# Mutating a minibinder against a bacterial cupin domain-containing protein

Target sequence (possibly one domain of the protein): MIDHEENIKSIELRGDSLKNIKKQILIGPKDGFNGYMRMFTIGENGYTPYHTHDWYHVNYVTEGKGILRLGETENKLEKGSIAYVSPGMKHQFINTGKGDLKLLCLVPEKGDSY

Starting minibinder, 64 residues: SYTVTIDLDELLREGYTKEQIVRIFREMVRQEQQKHQQPTRLDRELEKMTDEEVYRYILSLMNF

This is the structural model for those sequences.
Amino acid sequence: MIDHEENIKSIELRGDSLKNIKKQILIGPKDGFNGYMRMFTIGENGYTPYHTHDWYHVNYVTEGKGILRLGETENKLEKGSIAYVSPGMKHQFINTGKGDLKLLCLVPEKGDSY
Amino acid sequence: SYTVTIDLDELLREGYTKEQIVRIFREMVRQEQQKHQQPTRLDRELEKMTDEEVYRYILSLMNF
């Protein structure tokens, strides 16, 4: 399988605990991958929930600048930043720059199963 | 790029049922598809899913 992110529909998520989030599932188990490769686009002043879950994720920042909160520690993000968020680690991605903060997110199957 | 917007917290607070939420979501995806006249992988997948599966998909969108 080969495709382009522009051909993958974005879902804009709204809710009480997040702001300016678009999510795309780029690759998943239907493609033969044992997990999900997702793209998150966090708009200006946007943020993900400050939360925990029982699966890990691996991140690569493709565009923009921001902060990753890991527990109570704030870590700067920029293009090329990598992160491993272990199961149970409380975390939040925050866009602190102009324009979008875009990041790839790889999770095990239970991290996006439905 | 194709974009569909959902606020599940608001829909639940407003008293929408599971069935109504699924119907709203399917309609938004269909309308967005018509604007671009190119089916996405999501459009094809949603057509094959039961309402229960669509609802679980919507819930899974909050996995960060």

In the starting complex, the binder's first strand pairs with the target's backbone from S10 to R14. A central binder loop lies near the charged target residues K9, K30 and D31. The binder's third helix meets target I11, L13, L18 and Y114, and its terminal F64 sits in a pocket that includes target I21, F40, P49 and H51.

All structures and binding outcomes here are computational estimates, and none has been measured. Each design is made from, and compared with, the best so far, called the working design.

## R41K and L61N

Binder R41, in the central loop, forms a salt bridge with target D31 and hydrogen-bonds to the target backbone at L26. Binder L61, in the third helix, rests against target I11 and L13. Together, R41K and L61N are predicted to be severely damaging and are discarded. No reliable pose emerges. A polar asparagine may suit the hydrophobic patch poorly, but its effect cannot be separated from the lysine's.

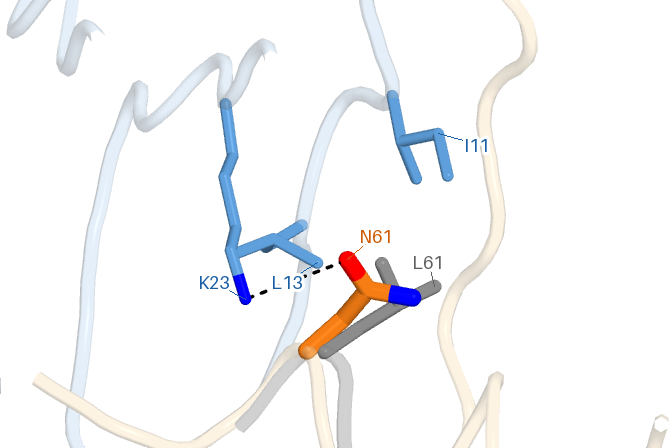
L61N beside target I11, L13 and K23, with the old side chain gray, the new one orange and target residues blue. The close-ups each come from a single predicted structure, whose polar contacts are dashed; the discussion ignores those that don't recur across predictions.

## M62F and N63W

Near the binder's C-terminus, M62 touches target L18, and N63 lies against target W55 and G111. Making both aromatic is predicted to be advantageous, and this becomes the working design. F62 reaches target L13 as well as L18. W63 keeps its backbone hydrogen bonds to target K23 and R38 while contacting H51, H53, W55 and Y114. The rings probably bury more surface, though neither can take the credit alone.

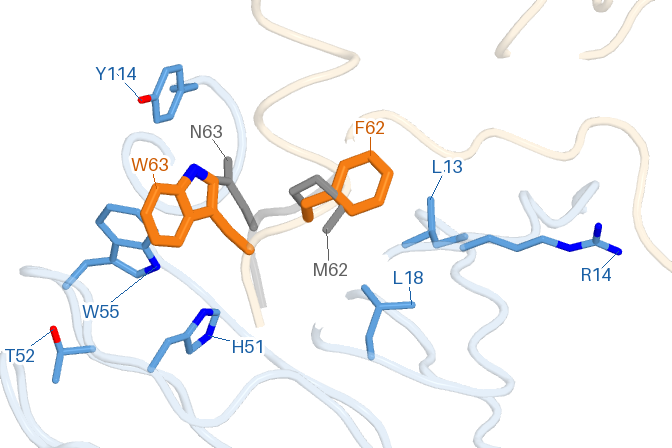
M62F and N63W among target L13, L18, H51, W55 and Y114.

## D7R and R41D

Binder D7, just past the strand, lies against target R14, while binder R41 pairs with target D31. Reversing both charges is predicted to be highly damaging, so the working design stands. The binder can no longer be placed with confidence. Repulsion is plausible, since each new residue would face its own charge.

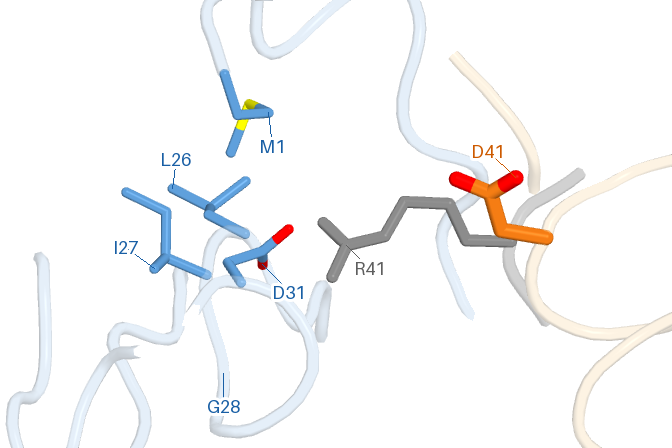
R41D, laid onto the earlier pose, near target M1, L26 and D31.

## D7W

Here binder D7, the neighbor of target R14, alone becomes tryptophan. The mutation is predicted to be very damaging and is dropped. W7 only grazes R14, and binder L59 loses contact with target Y114. A small acidic residue probably complements the arginine better than a bulky ring does.

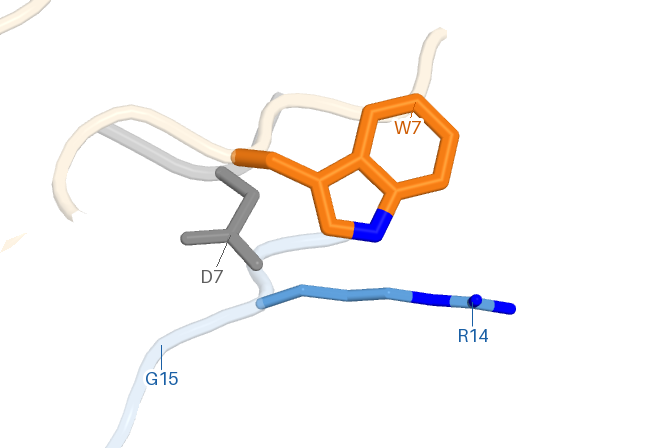
D7W next to target R14 and G15.

## R41E

Glutamate now replaces binder R41, the partner of target D31 and L26. This charge reversal is predicted to be advantageous and is carried forward. E41 forms a salt bridge with target K30 instead. With opposite charges side by side, this target loop apparently offers a partner to either an acid or a base.

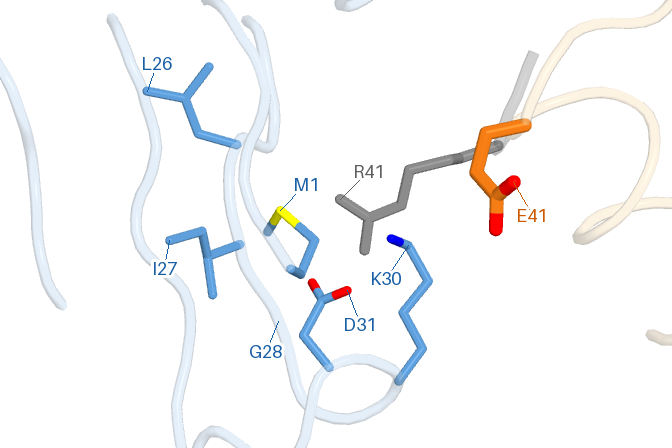
R41E near target L26, K30 and D31.

## E41S and F62L

Binder E41 pairs with target K30, and binder F62 covers target L13 and L18. Shrinking them to serine and leucine is predicted to be strongly damaging, and neither mutation is kept. S41 merely brushes target N7, as L62 does target K23. The lost salt bridge, the lost hydrophobic cover or both could be responsible.

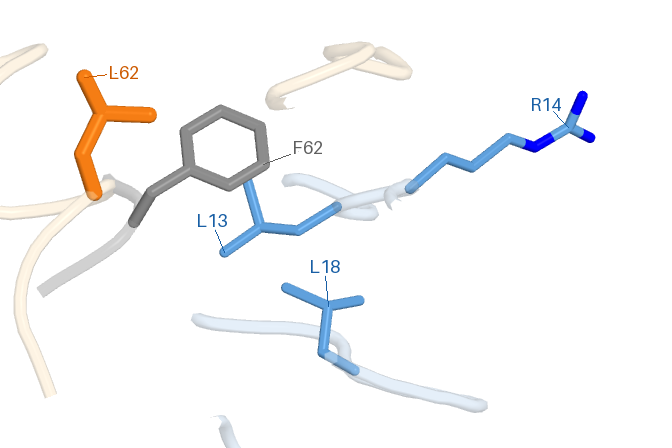
F62L beside target L13, R14 and L18.

## Y2W and S60T

Binder Y2 leans on target K9 and pairs with the backbone of target S10. In the third helix, S60 touches target D112 and bonds through its backbone to target K23. Y2W with S60T is predicted to be damaging, leaving the working design unchanged. W2 loses the backbone pairing, while T60 shifts to target Y36 and R38. A frayed strand end or a branched side chain in the helix might explain the cost.

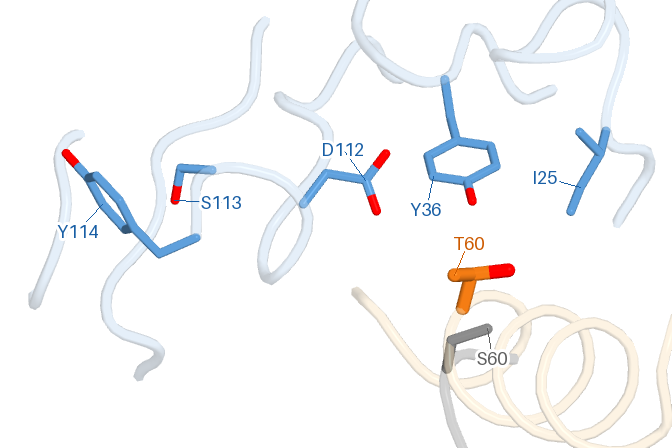
S60T among target I25, Y36, D112 and Y114.

## R13H and L61Y

R13, in the binder's first helix, forms a salt bridge with target D16, and binder L61 sits on target I11 and L13. Introducing histidine and tyrosine is predicted to be severely damaging, and the pair is rejected. The complex has no dependable pose. Tyrosine may crowd the patch, and a mostly neutral histidine would be a poor partner for aspartate.

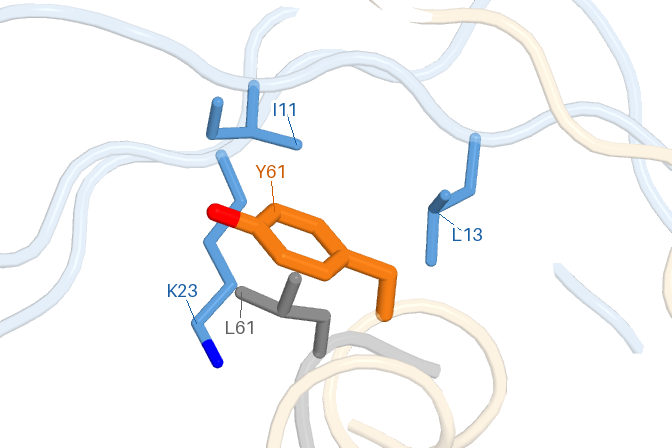
L61Y with target I11, L13 and K23.

## T40D and L42Q

In the binder's central loop, T40 contacts target K9, while L42 hardly reaches target I11. The more polar combination T40D and L42Q is predicted to be advantageous and enters the working design. D40 forms a salt bridge with K9, and Q42 hydrogen-bonds to both K9 and the target backbone at I25. The loop seems to profit from trading loose contacts for specific polar ones.

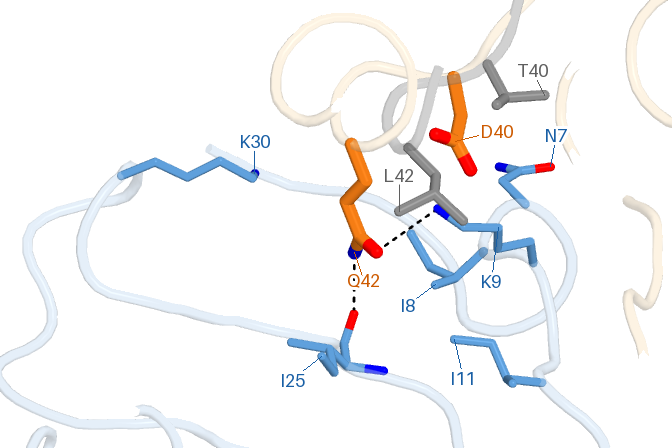
T40D and L42Q near target K9, I11 and I25.

## D40Q and E41R

Binder D40 and E41 now pair with target K9 and K30, respectively. D40Q removes one charge and E41R reverses the other. The result is predicted to be advantageous, and both are retained. Q40 hydrogen-bonds to the target backbone at N7. The restored R41 regains target D31 and L26, touches target M1 and forms a salt bridge with target D3. Since glutamate was favored earlier, the preferred charge at position 41 probably depends on the neighboring residues.

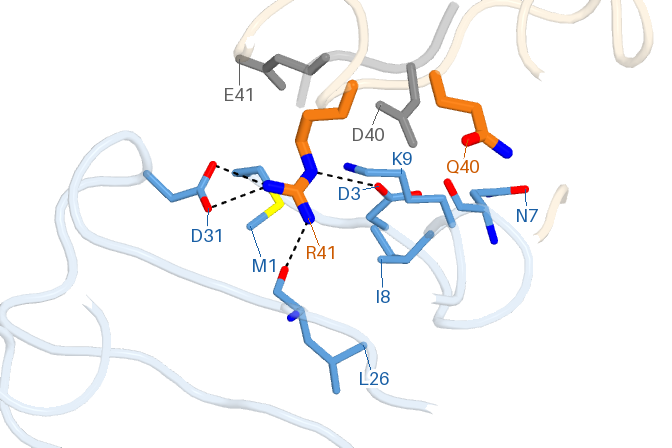
D40Q and E41R among target M1, D3, N7, K9, L26 and D31.

## L8A and F64M

L8, in the binder's first helix, makes only glancing contact with target R14, whereas binder F64 fills the pocket. Replacing them with alanine and methionine is predicted to be highly damaging, so both are set aside. A8 pairs with the backbone of R14. M64 still touches target I21, F40, T48 and P49 but loses L13, L18, K23 and H51. An underfilled pocket is the likelier cause, although L8A may contribute.

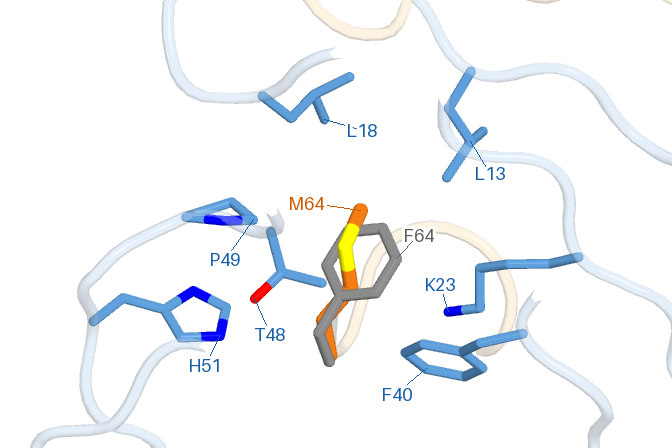
F64M surrounded by target L13, L18, F40, P49 and H51.

## Y2R and L61I

Binder Y2 lies along target K9, and binder L61 meets target I11 and L13. Y2R combined with L61I is predicted to be very damaging and is not adopted. R2 keeps its backbone pairing but leaves K9, perhaps through charge repulsion, and binder R13 loses its salt bridge to target D16. I61 retains leucine's contacts and adds target I25, so its own contacts do not explain the decline.

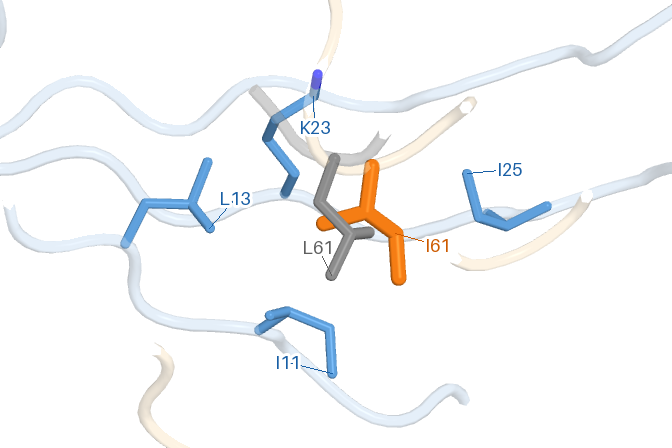
L61I beside target I11, L13, K23 and I25.

## I6W and F62H

I6, in the binder's strand, pairs with the target backbone at E12 and R14, while binder F62 rests on target L13 and L18. The design with W6 and H62 is predicted to be damaging and goes no further. W6 preserves the pairing, but H62 only skims target L18, K23 and H51. Its smaller, more polar ring probably suits the leucines less well, though tryptophan could share the blame.

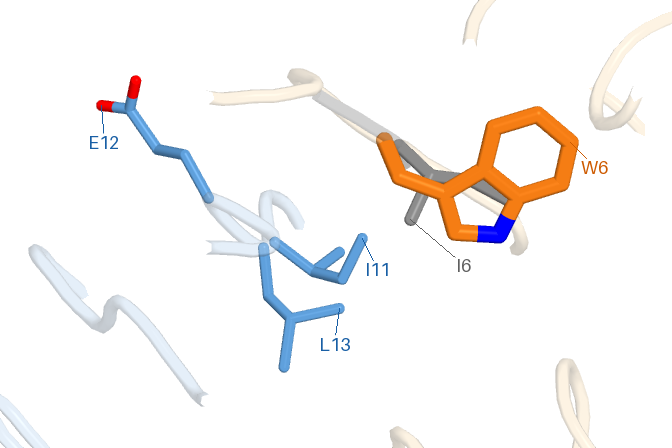
I6W alongside target I11, E12 and L13.

## F62M

Binder F62, spanning target L13 and L18, reverts to its original methionine. On its own, this mutation is predicted to be damaging, so phenylalanine stays. M62 holds L18 but loses L13. This isolates a contribution from position 62 and suggests that covering both leucines matters, something leucine and histidine also fail to do.

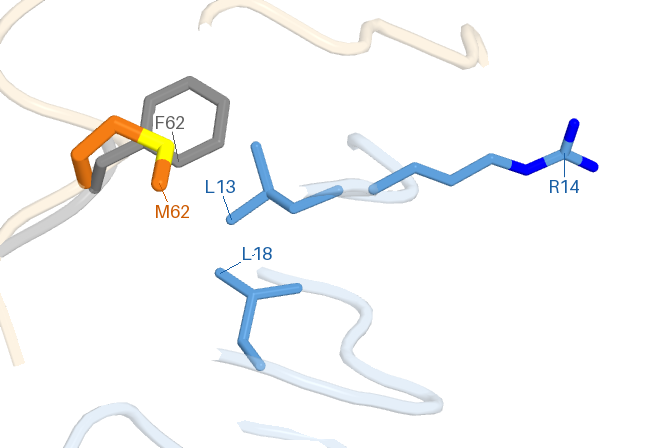
F62M near target L13, R14 and L18.

## Q42A and F64W

Binder Q42 now touches target I8 and bonds to the target backbone at I25, while binder F64 occupies the pocket. Trimming one to alanine and enlarging the other to tryptophan is predicted to be strongly damaging, and the working design remains. A42 loses glutamine's contacts. W64 touches the same pocket walls, but its backbone no longer bonds to target H51 and H57. Either a loosened loop or a displaced terminus could account for this.

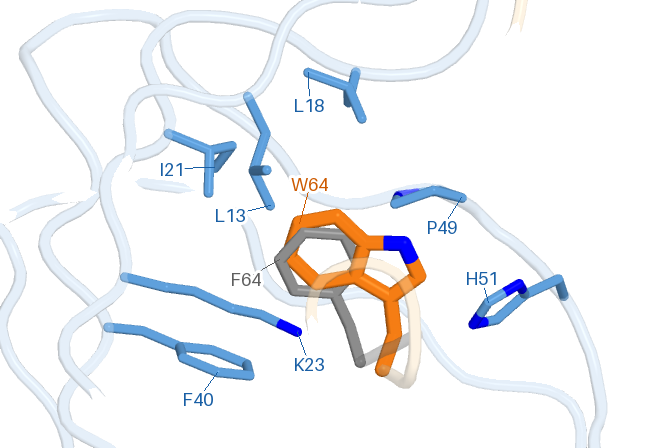
F64W among target L13, L18, I21, F40 and H51.

## F25Y

F25, in the binder's second helix, scarcely touches target I11. Adding a hydroxyl through F25Y is predicted to be damaging, and the mutation is left out. Y25 makes only marginal contact with target K9 and I11, while binder Q40 and Q42 lose their packing against target N7 and I8. The effect may be indirect, as the local contacts offer no clear explanation.

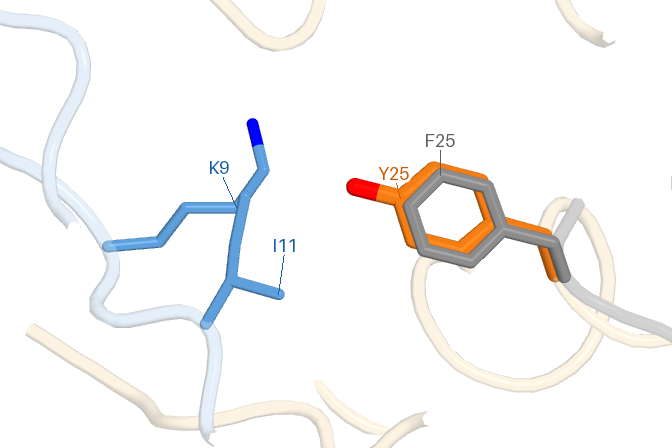
F25Y near target K9 and I11.

## L8E and R41E

Binder L8 lightly touches target R14, and binder R41 engages target M1, D3, L26 and D31. Glutamate at both positions is predicted to be severely damaging, and neither is kept. E8 pairs with the backbone of R14, but E41 finds no steady partner. Its earlier salt bridge to target K30 does not return, possibly because binder positions 40 and 42 have changed. L8E may carry a cost of its own.

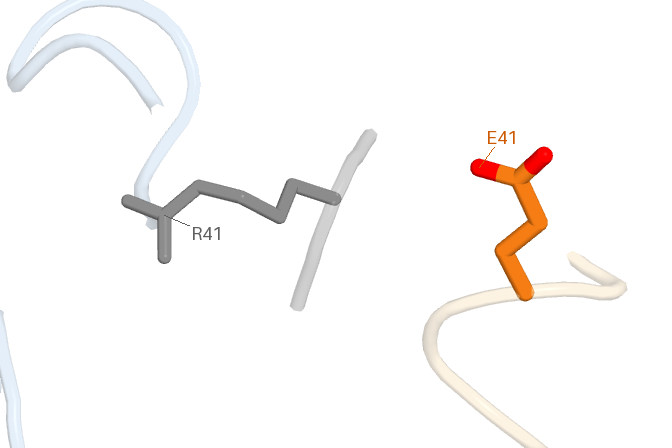
R41E, with the old binder laid onto the new pose and no target residue close enough to draw.

## T40Q, L42Q, M62F and N63W together

The best design overall is the one reached with D40Q and E41R. Relative to the start, it carries T40Q, L42Q, M62F and N63W, a combination predicted to be strongly advantageous, with a confidently modelled interface.

Final sequence: SYTVTIDLDELLREGYTKEQIVRIFREMVRQEQQKHQQPQRQDRELEKMTDEEVYRYILSLFWF

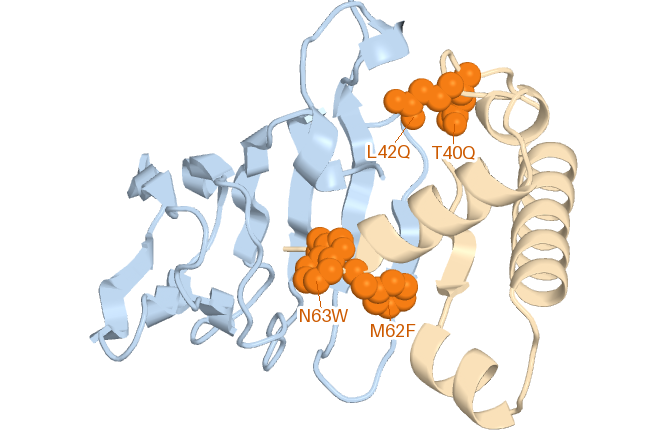
The final complex, with the target pale blue, the binder pale orange and side chains that differ from the start as orange spheres.

## What this target wants from a binder

The predictions favor a hydrophobic, largely aromatic C-terminus. Binder L61 covers target I11 and L13, binder F62 spans target L13 and L18, binder W63 meets target H51, H53 and W55, and binder F64 fills the pocket. Fit appears to matter more than bulk: every design replacing L61 or F64 fares much worse, although each carries a second mutation.

At the N-terminus, they favor backbone pairing through binder Y2, V4 and I6, with a small acid at position 7 beside target R14 and an arginine at 13 facing target D16. In the central loop, they favor glutamines at 40 and 42 that bond to the target backbone, flanking an arginine that reaches target D3 and D31.

The predictions argue against smaller or more polar residues at binder position 62, tryptophan at 7 and tyrosine at 25. They also caution against choosing a charge at 41 without considering the loop around it.